The target was a bacterial demethylmenaquinone methyltransferase, also annotated as a 2-methoxy-6-polyprenyl-1,4-benzoquinol methylase. Its binding site combined a hydrophobic helical face, an adjoining aromatic patch and a stretch of loop and helix rich in arginine.

Target sequence: MASTEKIQADFDRLAVLSTEEWNHNDYYHSFLLKHVPAQCDQALDIGCGTGGFSRLLAQRAQHVLALDLSPQMICLAQERSRRFSHLEYQTADVLKYELPTTHFDCVVSIATLHHLPFAEMLSRMKEALKVGGTLLVLDLFRAESLSDFLWSIPAFPWNLALRLWKQHRLRPPHEVRQAWAEHGRTDVYLTLAQVRQSCKKVLPGAHITRHLLWRYSIVWTKPT

Starting design, a 63-residue minibinder: FSFAEFLEFLARRGDPLGRFLVAYLAFAILFFYDDGDHPPDFPPAVSDGDLERIREILRRLPR

Computed backbone of the complex, before any changes:
């Protein structure tokens, strides 16, 4: 299991190498955004990276708090978000961060929870939400079932098509690829079954969707 | 299953469709993971050991 210090160093390195590139998480921004409440006062983005989704949240929410472990990612996010005065970034380890309870109308985490204790983080996100608030997650999952492997057949060409269309290359630059490889060697992903099992317990009634590009989403509204 | 185990299962079938799928999926995985091609858009959690198993599977395909 990767240490917090390693994860921070990996993303600091990736931030320095950043070229403002679209990535395949961004493909799902429109899906996530349609579940963000139209009337949103307080929003939280856990693991915000360079702030791509945080800026989308800022267009709907009166206040956005965006947290990331990497100071370098936060630095880039702030530079790219100067026009959003109500979007606040903080470098934080979310496990140690004191989240206010019953405070947010929307809590989002993209490509982050696989670095964290999953059930614990879902519980903390749930506690931070107001009644009627929305919890959103998008993350990668580990293929294990026949269905998961069969979905990979169309996923590979589509993923590549998006590389060409949105990133204008078949492969990232070598240094970027190397940085991701060194980061990814210690990543551990849940299977879709494990995600469903944790959500059944922590987020009863959550909508869990498998997406083509080896990702799942969680959409949950905190009941009365 | 892992991807490597799934590909081994397909390879043992010996039929032309199975061989095509093994070659296709093995090549796709190796292309995405070649020299650290682990961007956030790839299929997750194929270990270095699994990659080596996949290379071996591809090498052993008939013809």
């Amino acid at each position: 299991m990767a240490s917090t210090e390693k994860i921070q160093a990996d993303f600091d390195r990736l931030a320095v190498l950043s070229t403002e590139e679209w990535n395949h998480n961004d493909y799902y921004h429109s899906f996530l955004l349609k579940h963000v409440p139209a009337q949103c006062d307080q929003a939280l983005d856990i693991g915000c990276g360079t702030g791509g989704f945080s800026r989308l949240l800022a267009q709907r929410a009166q206040h956005v708090l965006a947290l990331d472990l990497s100071p370098q990612m936060i630095c880039l996010a702030q530079e790219r978000s100067r026009r959003f005065s109500h979007l606040e970034y903080q470098t934080a380890d979310v496990l140690k961060y004191e989240l206010p309870t019953t405070h947010f109308d929307c809590v989002v985490s993209i490509a982050t929870l696989h670095h964290l204790p999953f059930a614990e983080m879902l519980s903390r996100m749930k506690e931070a939400l107001k009644v009627g608030g929305t919890l959103l997650v998008l993350d990668l999952f580990r293929a294990e079932s026949l269905s998961d492997f069969l979905w990979s057949i169309p996923a590979f060409p589509w993923n590549l098509a998006l590389r060409l269309w949105k990133q204008h290359r078949l492969r990232p630059p070598h240094e970027v690829r190397q940085a991701w490889a060194e980061h990814g060697r210690t990543d551990v992903y849940l299977t879709l079954a494990q995600v469903r099992q944790s959500c059944k317990k922590v987020l009863p009634g959550a909508h869990i969707t498998r997406h083509l590009l080896w990702r799942y989403s969680i959409v949950w509204t905190k009941p009365t | 299953f892992s991807f490597a185990e799934f590909l081994e299962f397909l390879a043992r079938r010996g039929d032309p469709l199975g061989r095509f799928l093994v070659a296709y999926l093995a090549f796709a995985i190796l292309f995405f993971y070649d020299d650290g091609d682990h961007p956030p858009d790839f299929p997750p959690a194929v270990s270095d050991g699994d990659l080596e198993r996949i290379r071996e599977i591809l090498r052993r395909l008939p013809r």

All structures and binding effects described here were computed and would need experimental confirmation.

At the outset, binder F1, F3 and F6 gathered around target F149, while the binder's second helix lay along target I153 and F156. The loop after that helix offered D37 and D41 to target R163, and two prolines to target W214. This design was the first running best, and each variant was built on the running best and compared with it.

The first variant combined F3L and Y24A, and when checked in silico it looked like a weaker binder. In the binder's first helix, F3 had touched target A143, F149 and S152, whereas leucine reached only F149. In the second helix, Y24 had rested against target I153 and hydrogen-bonded to its backbone, and alanine did neither. Both substitutions reduced coverage of the hydrophobic face, so either could have been responsible.

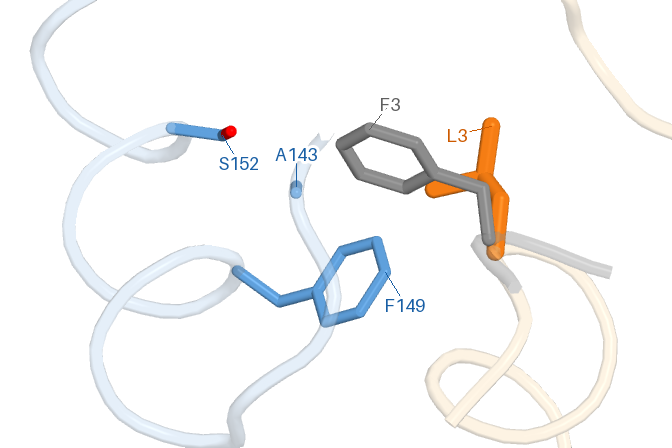
F3L beside target A143, F149 and S152, with the old side chain in gray, the new one in orange and target residues in blue. In every panel, a dashed line is a polar contact in that particular model; the text goes by what most predictions agree on, which may be fewer bonds.

The bottom line on Y24R with D48L was poorer predicted binding. Arginine kept neither of the tyrosine's interactions with target I153, and leucine in the third helix gave up a salt bridge to target R185. A second setback involving binder Y24 suggested that its ring and hydroxyl were useful, although it was never changed alone.

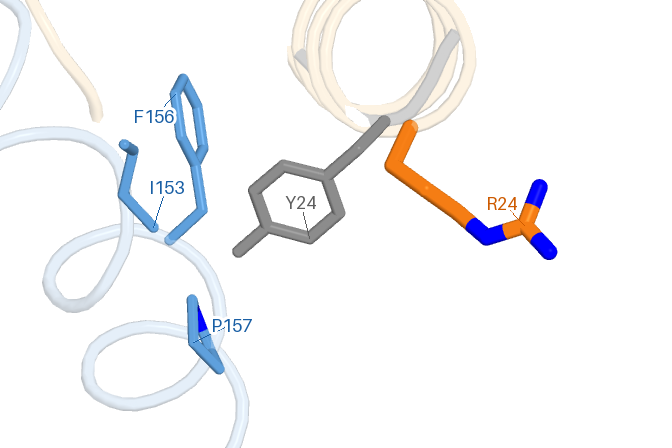
Y24R with target I153, F156 and P157.

Modeling suggested that, with D41N and A45M, the binder roughly retained its affinity. Asparagine preserved the loop's hydrogen bonds to target H24 and N159 but lost the salt bridge to R163, and methionine lost alanine's contact with target R142. A new salt bridge between binder D35 and target R177 may have compensated. Neither substitution was kept.

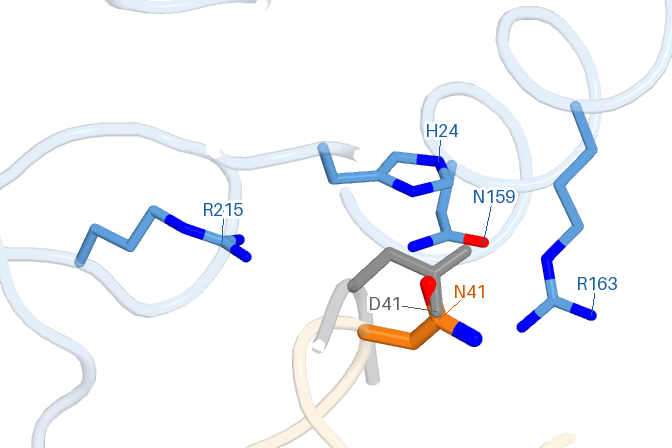
D41N with target H24, N159, R163 and R215.

For F32W, G36Q and D41Q together, predicted affinity fell below that of the running best. Binder F32 had lain against target F156 and R163, G36 had grazed the helix bearing target R177, and D41 had held a small polar network. All three side chains grew, so crowding was conceivable, but the variant could not be placed reliably enough to tell.

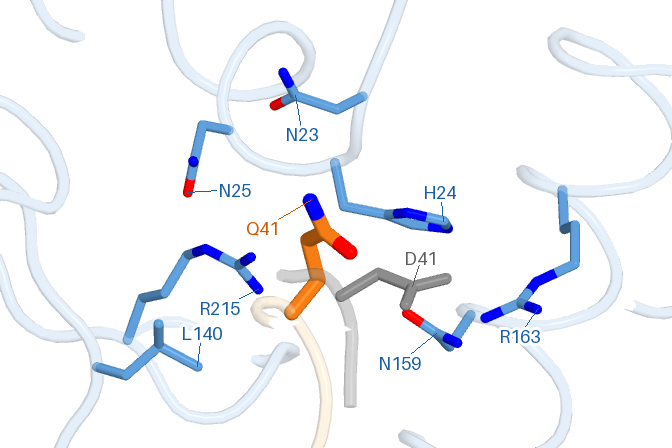
D41Q among target residues including H24, N159, R163 and R215.

In silico, the variant carrying S2I, D37F and P44Y looked like a downgrade. Isoleucine gained a contact with target E144, but neighboring binder F1 lost its hold on E144 and F149. In the loop, phenylalanine surrendered the salt bridge to target R163 and found no steady partner. P44 had nestled among target L140, F141, Y189 and W214, whereas tyrosine met only A143 and W214. The larger rings apparently fitted this loop less well.

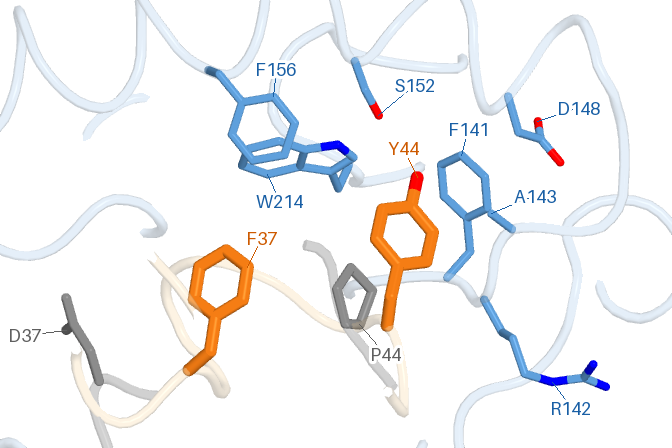
P44Y and D37F with target residues including F141, A143, F156 and W214.

The net prediction for F1M, G36D and P44T was essentially unchanged binding. Methionine stayed against target F149 but lost the backbone hydrogen bond to E144, aspartate remained peripheral like the glycine before it, and threonine kept only target Y189 of the proline's four partners. Binder D37 gained a salt bridge to target R171, perhaps offsetting these losses. The starting design remained the running best.

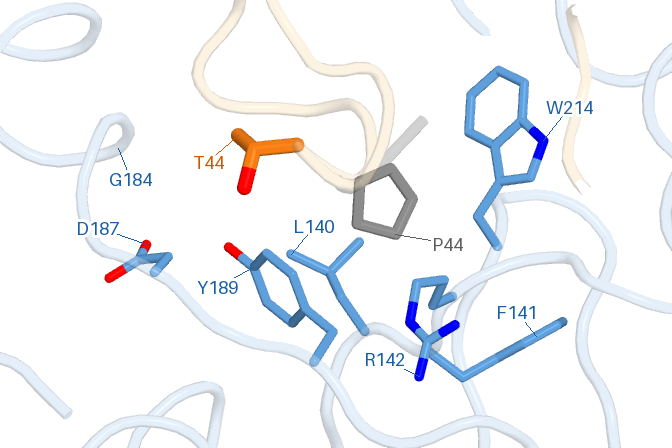
P44T with target residues including L140, F141, Y189 and W214.

Upon F1R, F3K and D35T, modeling suggested a large loss of affinity. No dependable arrangement of the complex emerged, leaving only the old contacts as a guide. Binder D35 had scarcely reached target R177, but both phenylalanines had covered target F149. Placing two positive charges against that nonpolar ring was a plausible cause, since charged groups are costly to remove from water.

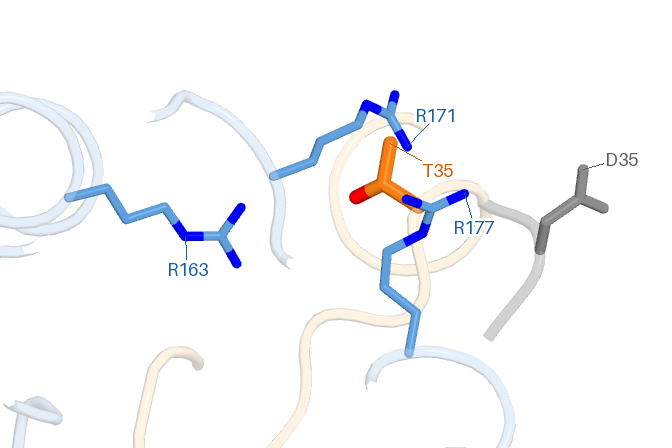
D35T near target R163, R171 and R177, with the variant laid onto the earlier design's pose.

With S2Y, D34Y and D41Q, computed affinity stood below that of the running best. Binder S2 had been marginal, whereas D34 and D41 had formed salt bridges to target R171 and R163, respectively. Removing two acids beside these arginines may have hurt, but the variant's position was too uncertain to show new contacts.

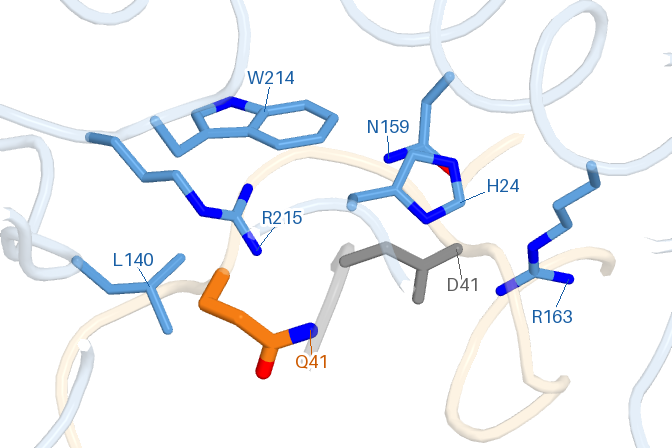
D41Q near target H24, N159 and R163, with the variant laid onto the earlier design's pose.

Checked computationally, F6L, D35E and P40V looked like a wash and were not retained. Leucine kept target F149 but lost L146, which binder F1 picked up. Glutamate, like aspartate, only brushed target R177. Valine lost target N23 while preserving the contact with W180 and the backbone hydrogen bond to R215. These fairly conservative substitutions seemed to leave enough of the interface intact.

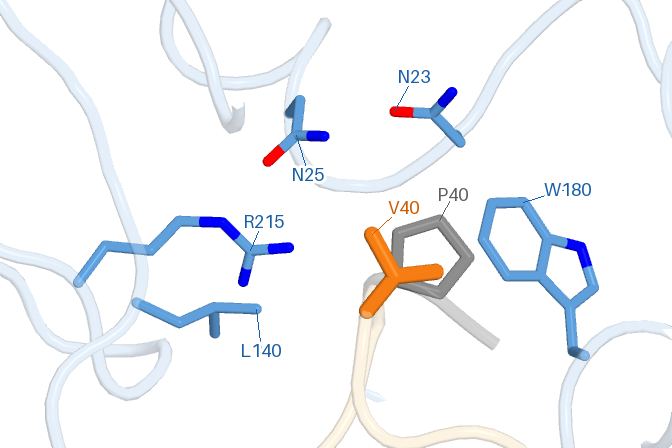
P40V with target N23, N25, L140, W180 and R215.

The verdict on F1M, F3Y and H38Y was improved predicted binding, and this variant became the running best. Y3 kept all three partners of the phenylalanine and added a hydrogen bond to target S152. In the loop, Y38 spread across target W180, A181 and G184, where histidine had touched only A181. M1 again held target F149 without the backbone bond to E144. The tyrosines were the likelier contributors, though neither was tested alone.

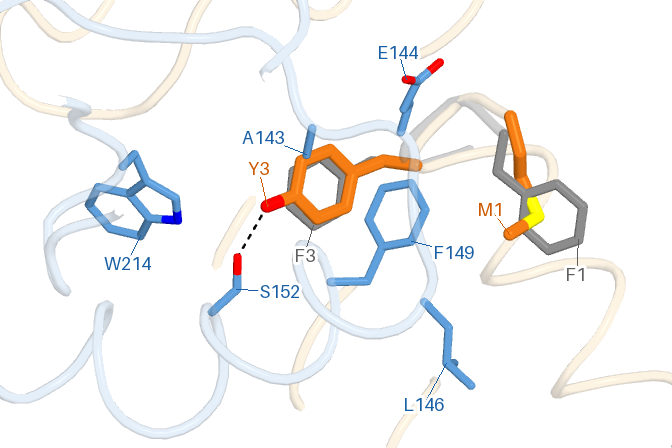
F3Y and F1M with target A143, E144, L146, F149, S152 and W214.

Modeling indicated that adding F32M, D35L and P39S cost the binder affinity. Methionine stayed on target F156 but traded N159 and R163 for L160. Leucine made only glancing contacts where aspartate had made no steady ones, and serine met target W180 where proline had skimmed R163. Elsewhere, binder F31 lost target L170 and R171. That loss, or a loop loosened by removing a proline, might have explained the decline.

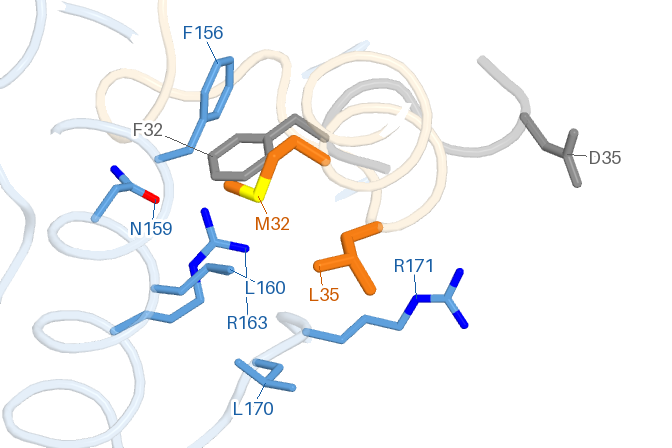
F32M and D35L with target F156, N159, L160, R163, L170 and R171.

M1Q with L21D left predicted affinity far below that of the running best. Binder M1 had covered target F149, and L21 in the second helix had covered I153, but their polar replacements hardly reached those residues. A carboxylate beside the hydrophobic face was probably unfavorable, although its effect could not be separated from that of the glutamine.

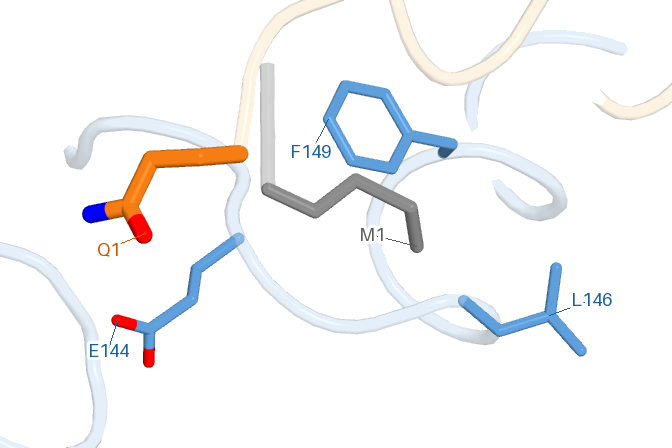
M1Q with target E144, L146 and F149.

Examined in silico, Y3M with D41Q appeared to weaken binding. Methionine retained only target F149, losing A143 and the hydrogen bond to S152. The binder shifted, and Q41 lay against target G184, away from the aspartate's partners H24, N159 and R163. Every variant containing D41Q had fared worse while the one with D41N had held level, hinting that length mattered more than charge here, though other substitutions always came along.

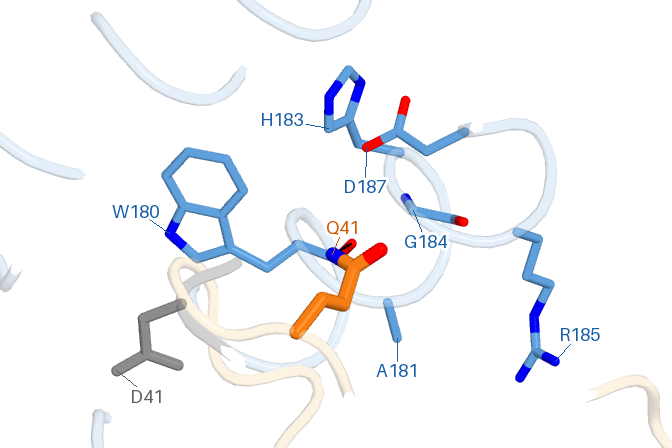
D41Q near target W180, G184 and D187, with the old binder laid onto the new pose.

The bottom line on F32M, D35L and A45G was stronger predicted binding, and all three were carried forward. M32 touched target F156, N159 and L160, giving up R163, while L35 settled against target L170 and R171, which the aspartate had not engaged. Binder position 45 remained peripheral, and G36 gained a backbone hydrogen bond to target R163. The same two helix substitutions had lost ground alongside P39S, so the difference lay in keeping P39, introducing G45, or both, possibly through the shape of the loop.

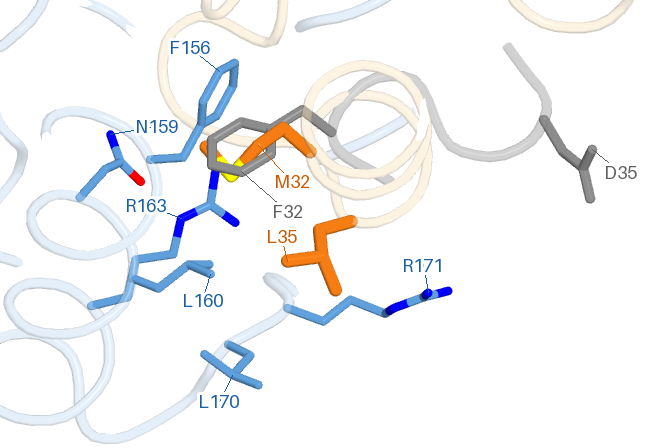
F32M and D35L beside target F156, N159, L160, R163, L170 and R171.

Modeling suggested that, upon G36M and G45F, the binder gained affinity, making this variant the running best. M36 exchanged the glycine's bond to target R163 for a backbone hydrogen bond to R171 and side-chain contact with L170 and R171. F45 reached target L140, F141 and Y189, a patch that glycine had at most skirted. Both substitutions supplied nonpolar surface where there had been no side chain. The binder also shifted, adding hydrogen bonds from Y3 to target W214 and from the D37 backbone to target R177, so the benefit may have been spread across the interface.

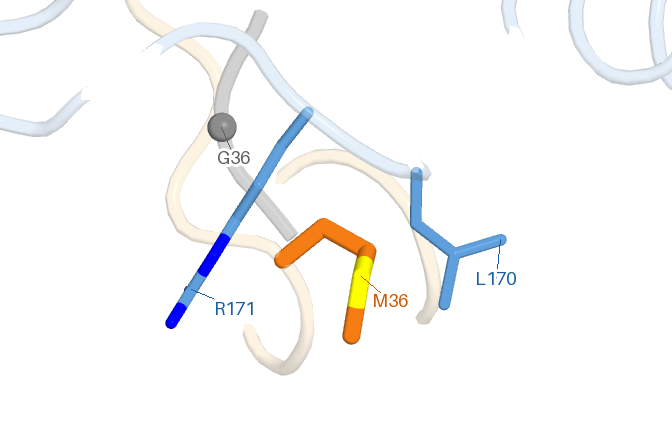
G36M with target L170 and R171, with the old binder laid onto the new pose.

That variant was the best overall and was predicted to bind far better than the starting design, with a confidently modeled interface. It carried F1M, F3Y, F32M, D35L, G36M, H38Y and A45F.

Final sequence: MSYAEFLEFLARRGDPLGRFLVAYLAFAILFMYDLMDYPPDFPPFVSDGDLERIREILRRLPR

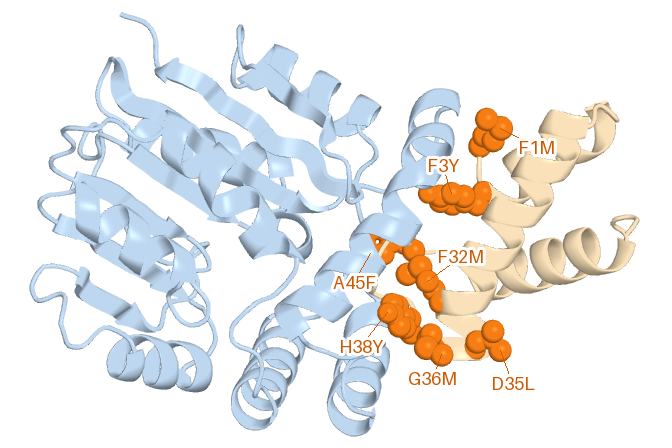
The whole final complex, with the target in pale blue, the binder in pale orange and side chains that differ from the start as orange spheres.

Taken together, the predictions favored broad nonpolar coverage of the target's helical face: binder M1, Y3 and F6 around target F149, Y24 and L25 on I153, and L25, A28, I29 and M32 on F156. Tyrosine suited binder positions 3 and 24, where it could both pack and form hydrogen bonds. On either side of this core, the best design placed methionine at 36 against target L170 and R171, and phenylalanine at 45 against L140, F141 and Y189.

In the binder's loop, the favored arrangement had Y38 hydrogen-bonded to target R163 and the L170 backbone, an acid at 37 paired with R177, P39 against W180, and P43 and P44 against W214. A short polar side chain appeared preferable at binder position 41, which ended up hydrogen-bonded to target Y189, albeit near the like charge of D187. The predictions disfavored variants with charged or strongly polar residues at binder positions 1, 3 or 21, without a ring at 3 or 24, or with glutamine at 41 or serine at 39. Each of these preferences was inferred from substitutions made in combination.